# Reading a nanobody interface on a DUF2203 protein, one substitution at a time

The surface covered here is a greasy patch with a polar rim. Helices supply tryptophan, leucine and methionine side chains, while a neighbouring strand and loops add more hydrophobic residues along with an arginine and aspartates. It belongs to a DUF2203 domain-containing protein from unclassified Candidatus Peregrinibacteria, and the binder is a nanobody. Every structure and every change in binding described below is a computer model's forecast, not a laboratory observation.

Target sequence: MGKTFTLEEANRSLVFVAPVVKEIQTLWMELMTFKVNPTAEEFERYSRERTVREKLDRLKVCNGELAQVGCMLRDPIEGIVDFPSVHQEQEVFLCWRMGEEQADFWHPVEEGYDAHRVMV

Starting nanobody sequence: EVQLVESGGGLVQPGGSLRLSCAASGFSVMSYPIAWFRQAPGKEREGVSGISVILDETYYADSVKGRFTISSDNAKNTVYLQMNSLRPEDTAVYYCARLSLLFVQPLRPRYADYWGKGTLVTVSS

Computed backbone of the complex, before any changes:
């Protein structure tokens, strides 16, 4: 993670980030639907495989767009995004969830395995 | 509540095999990438293998490619790591983790949001 965000910068980016995350959520749900509803017919199988590939390619593009902003999608179902930040001279994440108006929720960036989300 | 419970570790001779299991609860293994990490004494925790059922994607670290196979049983909500041709350098505590990523790469501990307690694998004569 190269760029760090202030709260204001993260919130300003949501104009762009939120639509991208919504598209990812839609794609993720559609891909899950294909996994639980297989088809037996050969023609439908070919068409389905092409559709799945197109959705995966679109996901890759969407993920690249978030990476260009400098944020990371943590949960494609809930639509949770982390923005690298600094608080009280410590590395943290500003957190935003789809449906919230602003990024608001912090947690420290910790070495190893004990990272936690905490209200700041 | 999200939980991951590993099992299947043990003592095995070089060249032997083990199958590790990761039983998940509180979420579907079809919905999030799941990965195996390992930590040998005195070393950093490292990525071993990952799977995304929804994306039909698997990943293996170079050191285990061709010897280890990751798979899932979605009905049991369980991910497996079949470890064949085990070597002394595979000795470690193996951890199952849920990744907070779209894809199974990169396998870095910082990209996991839930961890199991680990299961010990010892490869020794």
């Amino acid at each position: 993670m190269g760029k760090t965000f202030t709260l204001e910068e993260a919130n300003r980016s949501l104009v762009f980030v939120a639509p991208v995350v919504k598209e990812i959520q839609t794609l993720w749900m559609e891909l899950m639907t294909f996994k639980v509803n297989p088809t037996a017919e050969e023609f439908e199988r070919y068409s389905r495989e092409r559709t799945v590939r197109e959705k995966l390619d679109r996901l890759k593009v969407c993920n690249g767009e978030l990476a260009q902003v400098g944020c990371m999608l943590r949960d494609p179902i809930e639509g949770i995004v982390d923005f690298p930040s600094v608080h009280q001279e410590q590395e943290v994440f500003l957190c935003w969830r789809m449906g919230e108006e602003q990024a608001d929720f912090w947690h420290p960036v910790e070495e190893g395995y004990d990272a936690h989300r905490v209200m700041v | 509540e999200v939980q991951l419970v590993e099992s299947g570790g043990g003592l095995v001779q070089p060249g032997g095999s083990l199958r590790l299991s990761c039983a998940a609860s509180g979420f579907s293994v079809m919905s999030y990438p799941i990965a195996w990490f390992r930590q040998a004494p005195g070393k950093e925790r490292e990525g071993v293998s990952g799977i995304s059922v929804i994306l039909d994607e698997t990943y293996y670290a170079d050191s285990v490619k061709g010897r280890f196979t990751i798979s899932s049983d979605n009905a049991k909500n369980t991910v497996y790591l079949q470890m064949n041709s085990l070597r002394p350098e595979d000795t470690a505590v193996y951890y199952c983790a849920r990744l907070s990523l779209l894809f199974v790469q990169p396998l870095r501990p910082r990209y996991a949001d839930y961890w199991g307690k680990g299961t010990l694998v010892t490869v020794s004569s």

Residues are numbered sequentially along each chain, not by an antibody scheme. In the starting model, the binder's Ile54 and Leu55 (CDR2) lie against the target's Trp28, with Ile54 also meeting Leu31 and Met32, and Leu55 meeting Leu56. From CDR3, Leu102 reaches Ile24, Trp28, Asn63, Leu73 and Pro76, and Phe103 covers Leu59, Lys60 and Asn63. In CDR1, Ser31 holds Trp28 through a backbone hydrogen bond, and Tyr32 hydrogen-bonds to Asp75. This design is the first reference. Each step changes the current reference, which is replaced only when a variant is predicted to bind better.

## Step 1: aspartate 113 to alanine

Q: Asp113, in CDR3, has no steady contact with the target. What does the substitution aspartate 113 to alanine do?

A: Predicted affinity is higher, and the variant becomes the reference. Ala113 has no steady contact either, but the surroundings change. The binder's Arg98 now forms a salt bridge with the target's Asp75, and the backbone of Arg110 hydrogen-bonds to Arg74, while Ser100 gives up its hydrogen bond to Arg74. The new charge pairing may explain the gain, since opposite charges attract.

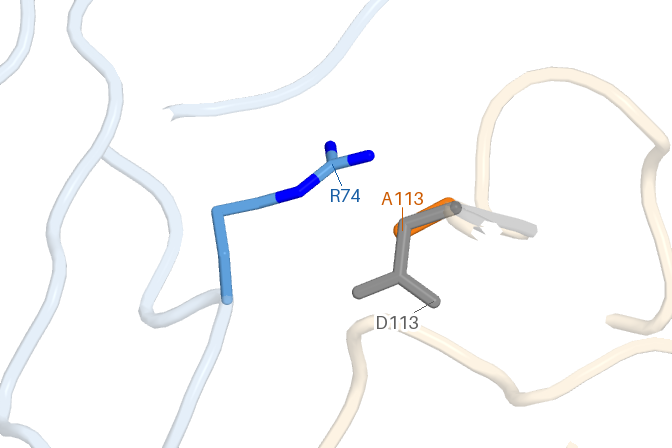
Aspartate 113 to alanine, with the old side chain in gray, the new one in orange and the target's Arg74 in blue. Each close-up shows one of several predicted models, with close polar atoms joined by dashes; the discussion ignores those that don't recur across predictions.

## Step 2: leucine 101 to phenylalanine

Q: Leu101, in CDR3, lightly touches the target's Met72, Leu73 and Arg74. How does leucine 101 to phenylalanine fare?

A: It is predicted to bind worse, so the reference stays. Phe101 makes only light contact with Asn63 and Leu73, and the whole binder shifts its pose. A plausible reason is size: the bulkier ring may not fit where leucine did.

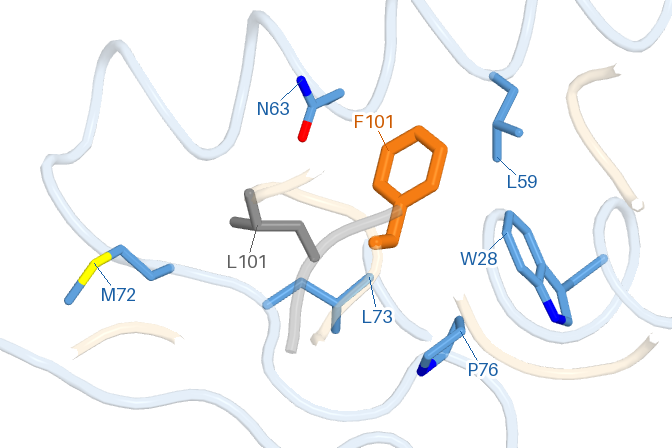
Leucine 101 to phenylalanine, near the target's Trp28, Leu59, Asn63, Met72, Leu73 and Pro76.

## Step 3: isoleucine 54 to valine, with phenylalanine 103 to lysine

Q: Ile54 (CDR2) rests on the target's Trp28, Leu31 and Met32, and Phe103 (CDR3) on Lys60 and Asn63. What follows from changing isoleucine 54 to valine and phenylalanine 103 to lysine together?

A: The pair is predicted to be harmful, and the reference is unchanged. Val54 keeps all three of its neighbours, whereas Lys103 has no steady contact. Placing a positive charge near the target's Lys60 probably invites repulsion, though the pair was not split to test this.

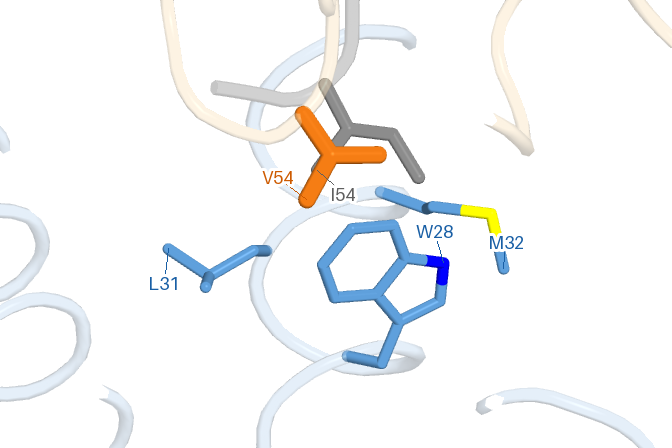
Isoleucine 54 to valine, beside the target's Trp28, Leu31 and Met32.

## Step 4: arginine 110 to alanine

Q: Arg110, in CDR3, hydrogen-bonds through its backbone to the target's Arg74. Does arginine 110 to alanine matter, given that the backbone itself remains?

A: Predicted affinity is lower, and the reference holds. Ala110 only brushes Met72 and Arg74, without the steady hydrogen bond. Trimming the side chain seems to disturb how this stretch of loop sits, and the lost bond is a likely part of the cost.

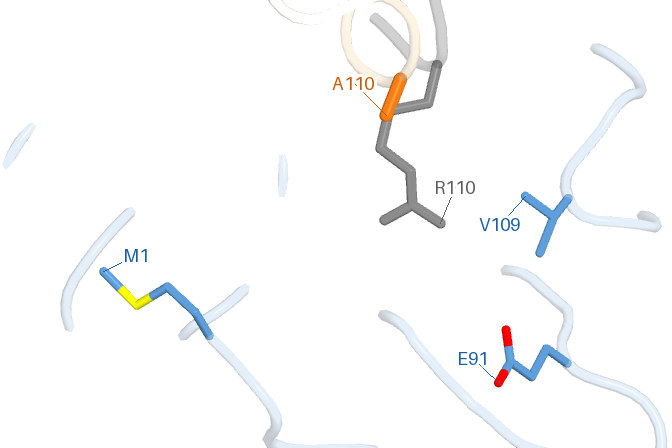
Arginine 110 to alanine, with the target's Met1, Glu91 and Val109.

## Step 5: isoleucine 54 to tryptophan, with leucine 101 to glutamine

Q: Ile54 still covers Trp28, Leu31 and Met32 of the target, and Leu101 lightly touches Met72, Leu73 and Arg74. What do isoleucine 54 to tryptophan and leucine 101 to glutamine do together?

A: This pair is predicted to be severely damaging, so the reference stays. The model offers no trustworthy placement for the variant, so its contacts cannot be read. Tryptophan may be too large for its site and glutamine too polar for its own, but the two effects cannot be separated.

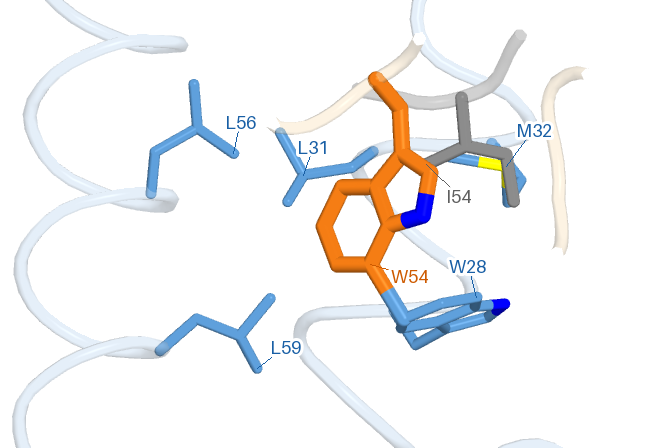
Isoleucine 54 to tryptophan, near the target's Trp28, Leu31, Met32, Leu56 and Leu59.

## Step 6: isoleucine 54 to aspartate

Q: The same CDR2 residue, Ile54, is now changed alone, from isoleucine 54 to aspartate. How does a charge fare against Trp28, Leu31 and Met32?

A: Predicted affinity is far lower, and the reference is kept. Again the model cannot place the variant reliably. Here a single substitution is responsible, and the likely reason is simple: a negative charge gains little from a hydrophobic patch and pays to leave water.

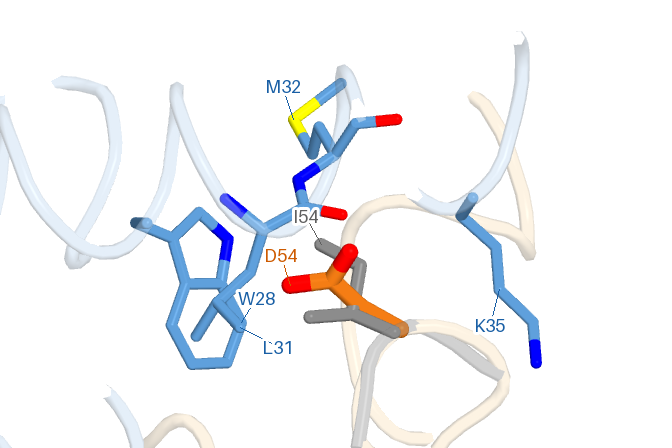
Isoleucine 54 to aspartate, laid onto the earlier design's pose, with the target's Trp28, Leu31, Met32 and Lys35.

## Step 7: leucine 55 to isoleucine, with serine 100 to glutamate

Q: Leu55 (CDR2) lies on the target's Trp28 and Leu56, and Ser100 (CDR3) rests against Arg74. What comes of leucine 55 to isoleucine plus serine 100 to glutamate?

A: The variant is predicted to bind worse, leaving the reference in place. Ile55 keeps both neighbours, and Glu100 even gains a salt bridge with the target's Arg74. Yet the salt bridge between the binder's Arg98 and Asp75 disappears. One charge pair may simply have been traded for another, with no net profit.

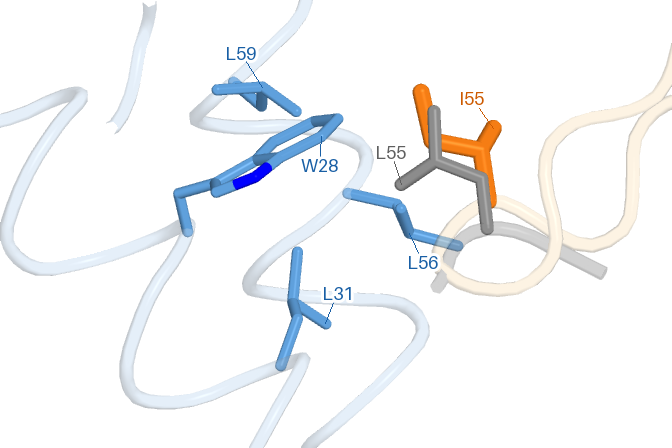
Leucine 55 to isoleucine, beside the target's Trp28, Leu31, Leu56 and Leu59.

## Step 8: leucine 55 to phenylalanine, with leucine 102 to valine

Q: Leu55 touches Trp28 and Leu56, while Leu102 (CDR3) packs against Ile24, Trp28, Leu73 and Pro76 of the target. Can leucine 55 become phenylalanine while leucine 102 becomes valine?

A: The combination is predicted to be highly damaging, and the reference does not move. No reliable pose emerges, so the contacts offer no explanation. One side chain grows and the other shrinks, which may upset the fit at both places, but neither can be blamed alone.

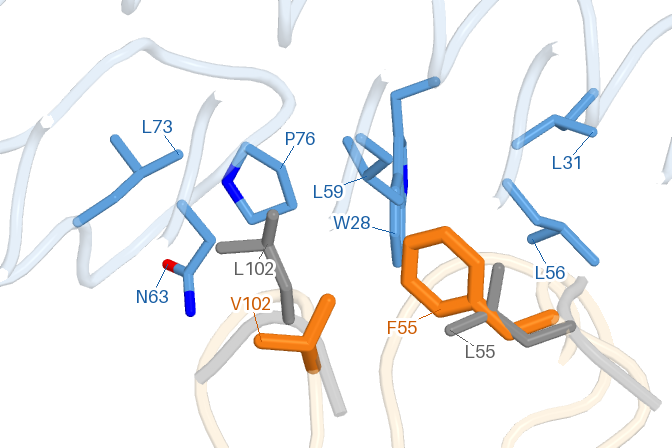
Leucine 102 to valine and leucine 55 to phenylalanine, laid onto the earlier design's pose, with the target's Trp28, Leu31, Leu56, Leu59, Asn63, Leu73 and Pro76.

## Step 9: serine 31 to isoleucine, with leucine 55 to isoleucine

Q: Ser31, in CDR1, makes a backbone hydrogen bond to the target's Trp28, and Leu55 packs on Trp28 and Leu56. What do serine 31 to isoleucine and leucine 55 to isoleucine do as a pair?

A: Predicted affinity is much lower, so the reference remains. Ile31 finds greasy neighbours in Met32 and Ile77 but no longer has the hydrogen bond, and Ile55 keeps Leu56 while losing Trp28. The extra hydrophobic contact probably does not repay what is lost around Trp28.

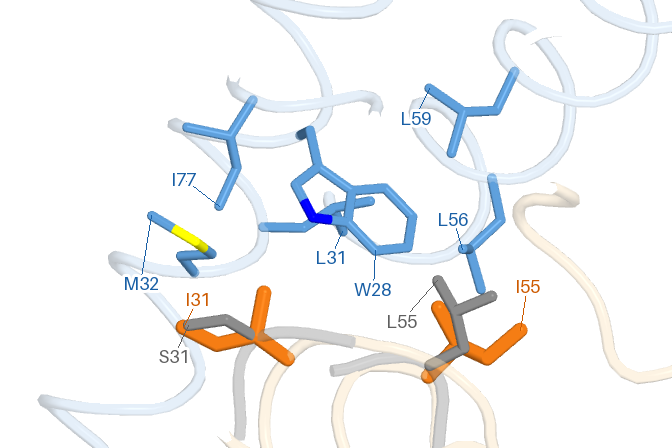
Serine 31 to isoleucine and leucine 55 to isoleucine, near the target's Trp28, Leu31, Met32, Leu56, Leu59 and Ile77.

## Step 10: isoleucine 54 to alanine, with tyrosine 111 to histidine

Q: Ile54 covers Trp28, Leu31 and Met32, and Tyr111 (CDR3) packs on the target's Met72. What happens with isoleucine 54 to alanine and tyrosine 111 to histidine?

A: The pair is predicted to bind far worse, and the reference stands. Ala54 reaches only Met32, His111 grazes Arg74, and the pose shifts. Pro33 moves onto Trp28, Leu55 onto Leu31, and the Ser100 side chain hydrogen-bonds to the backbone of Leu73, while Leu102 leaves Leu73. Alanine is probably too small to fill the space isoleucine occupied, and the new contacts do not make up for it.

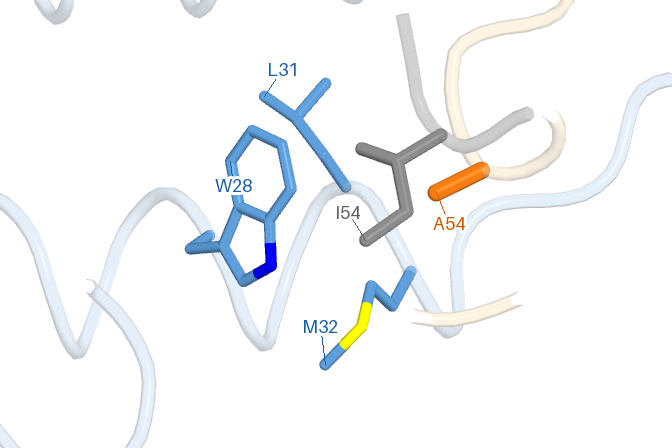
Isoleucine 54 to alanine, with the target's Trp28, Leu31 and Met32.

## Step 11: arginine 110 to tryptophan

Q: Arg110 still offers its backbone hydrogen bond to the target's Arg74. What if arginine 110 to tryptophan puts a large aromatic ring there?

A: It is predicted to be harmful, and the reference is retained. Trp110 lightly touches Met72 and Phe93, and the hydrogen bond is gone, as it was with alanine in step 4. Neither a small nor a bulky replacement keeps that bond in this reference, which may be why both fall short.

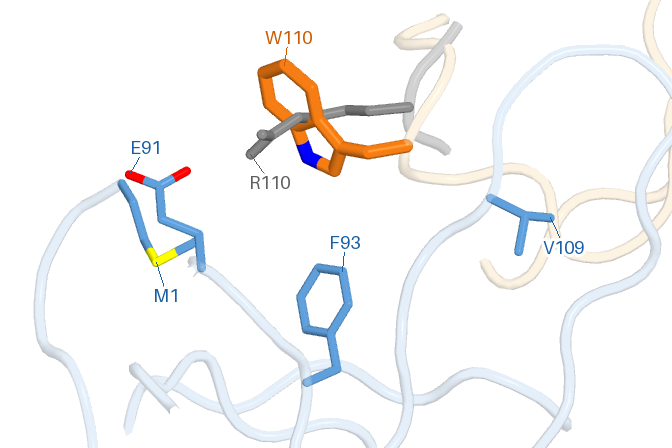
Arginine 110 to tryptophan, near the target's Met1, Glu91, Phe93 and Val109.

## Step 12: aspartate 56 to proline, with leucine 102 to tyrosine

Q: Asp56, in CDR2, lightly touches the target's Lys35, and Leu102 packs on Ile24, Trp28, Leu73 and Pro76. How do aspartate 56 to proline and leucine 102 to tyrosine behave together?

A: The pair is predicted to be severely harmful, so the reference stays. The model finds no dependable pose. Tyrosine is larger and more polar than leucine and may suit this greasy site poorly, but the proline could be equally at fault.

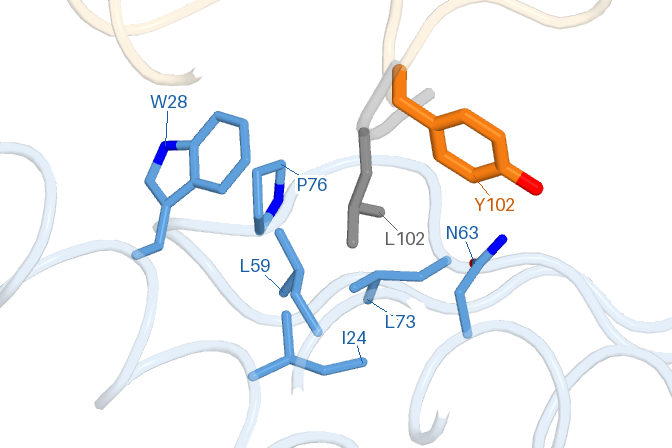
Leucine 102 to tyrosine, laid onto the earlier design's pose, with the target's Ile24, Trp28, Leu59, Asn63, Leu73 and Pro76.

## Step 13: isoleucine 54 to valine, with serine 100 to glycine

Q: Ile54 packs on Trp28, Leu31 and Met32, and Ser100 on the target's Arg74. What do isoleucine 54 to valine and serine 100 to glycine bring?

A: The pair is predicted to be advantageous and becomes the new reference. Val54 keeps its three neighbours, while Gly100 lightly touches Leu73, Arg74, Asp75 and Pro76. The pose shifts: Pro33 meets Trp28, and Leu101 packs on Asn63 and Leu73, as Leu102 leaves Trp28 and Leu73 and Phe103 leaves Asn63. Glycine's small size may let the loop resettle, though the share due to each substitution is unknown.

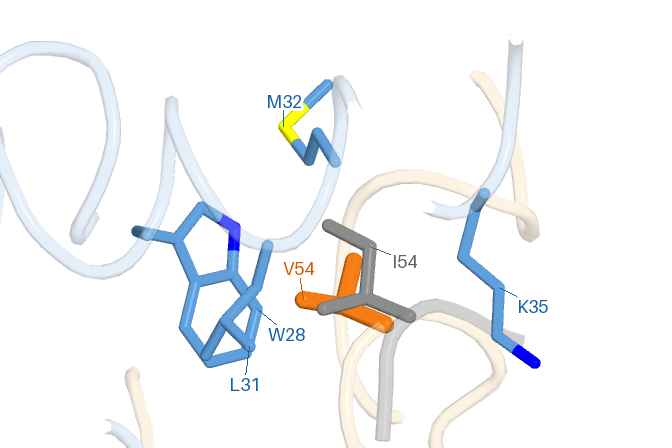
Isoleucine 54 to valine, beside the target's Trp28, Leu31, Met32 and Lys35.

## Step 14: arginine 110 to alanine, with tyrosine 111 to aspartate

Q: In this reference, Arg110 packs on Met72 and keeps its backbone hydrogen bond to Arg74, and Tyr111 also packs on Met72. What do arginine 110 to alanine and tyrosine 111 to aspartate do?

A: The variant is predicted to bind better and takes over as the reference. This time Ala110 retains the backbone hydrogen bond, unlike in step 4, and Asp111 lightly touches Arg74. A negative charge near the target's arginine is plausibly favorable, but the pair is not separated, and the reference has also changed since step 4.

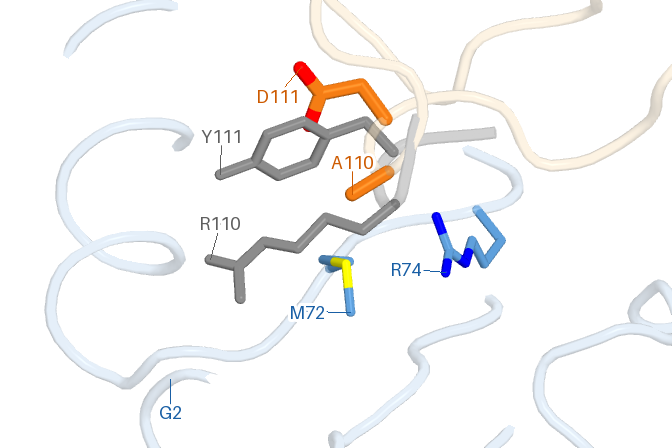
Arginine 110 to alanine and tyrosine 111 to aspartate, with the target's Gly2, Met72 and Arg74.

## Step 15: tyrosine 32 to phenylalanine, with valine 54 to proline

Q: Tyr32 (CDR1) hydrogen-bonds to the target's Asp75 and packs on Asp75, Pro76 and Ile77, and Val54 covers Trp28, Leu31 and Met32. What do tyrosine 32 to phenylalanine and valine 54 to proline do?

A: Predicted affinity is lower, and the reference stays. Phe32 keeps the packing but, lacking a hydroxyl, loses the hydrogen bond. Pro54 holds only Trp28, and Ser31 no longer packs on Met32. New contacts from Leu101 to Leu59 and Pro76, and from Tyr114 to Gly112, do not appear to compensate for these losses.

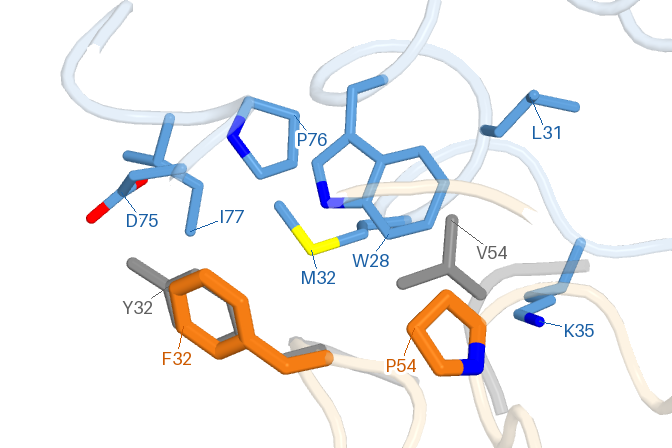
Tyrosine 32 to phenylalanine and valine 54 to proline, near the target's Trp28, Leu31, Met32, Lys35, Asp75, Pro76 and Ile77.

## The best design

The reference from step 14 is the best overall, and it is predicted to bind far better than the starting nanobody. It carries valine 54, glycine 100, alanine 110, aspartate 111 and alanine 113.

Final nanobody sequence: EVQLVESGGGLVQPGGSLRLSCAASGFSVMSYPIAWFRQAPGKEREGVSGISVVLDETYYADSVKGRFTISSDNAKNTVYLQMNSLRPEDTAVYYCARLGLLFVQPLRPADAAYWGKGTLVTVSS

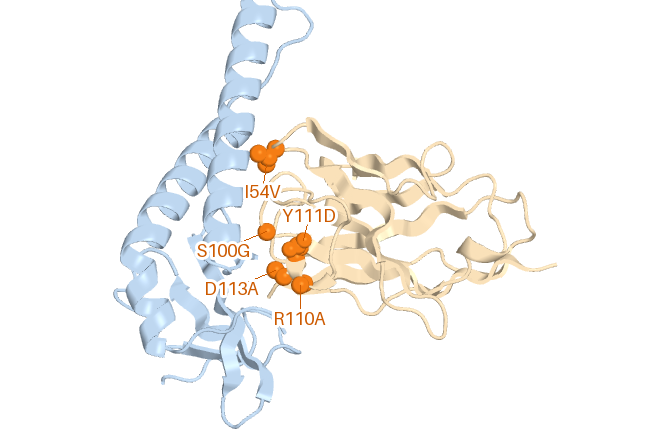
The whole final complex, with the target in pale blue, the binder in pale orange and the side chains that differ from the start as orange spheres.

## What this target wants from a binder

The predictions favor a compact hydrophobic CDR2 over the target's Trp28, Leu31, Met32 and Leu56. Position 54 suits a mid-sized branched side chain: valine keeps the contacts of isoleucine and appears in the best design. Aspartate there is heavily penalized on its own, and tryptophan, alanine and proline all appear in losing pairs. Leucine is the safest choice at position 55, since isoleucine and phenylalanine appear only in losing pairs.

In CDR3, leucines at 101 and 102 serve the groove around Ile24, Trp28, Asn63 and Leu73, with Leu101 taking the deeper role in the final model. Phenylalanine at 101 is predicted to hurt by itself. Other changes at these two positions fail only in company, so their individual costs remain open. Lysine at 103, close to the target's Lys60, also looks unwise.

The polar rim rewards matched partners: Arg98 and Tyr32 for Asp75, and the backbones of Ser31 and residue 110 for Trp28 and Arg74. Residue 110 does best when its backbone bond survives. Glycine at 100 and aspartate at 111 each arrive in a winning pair, so they are promising but unproven individually. Alanine at 113 is the one gain that a single substitution isolates. Above all, the predictions advise against putting charge into the greasy patch, or bulk where a leucine already fits.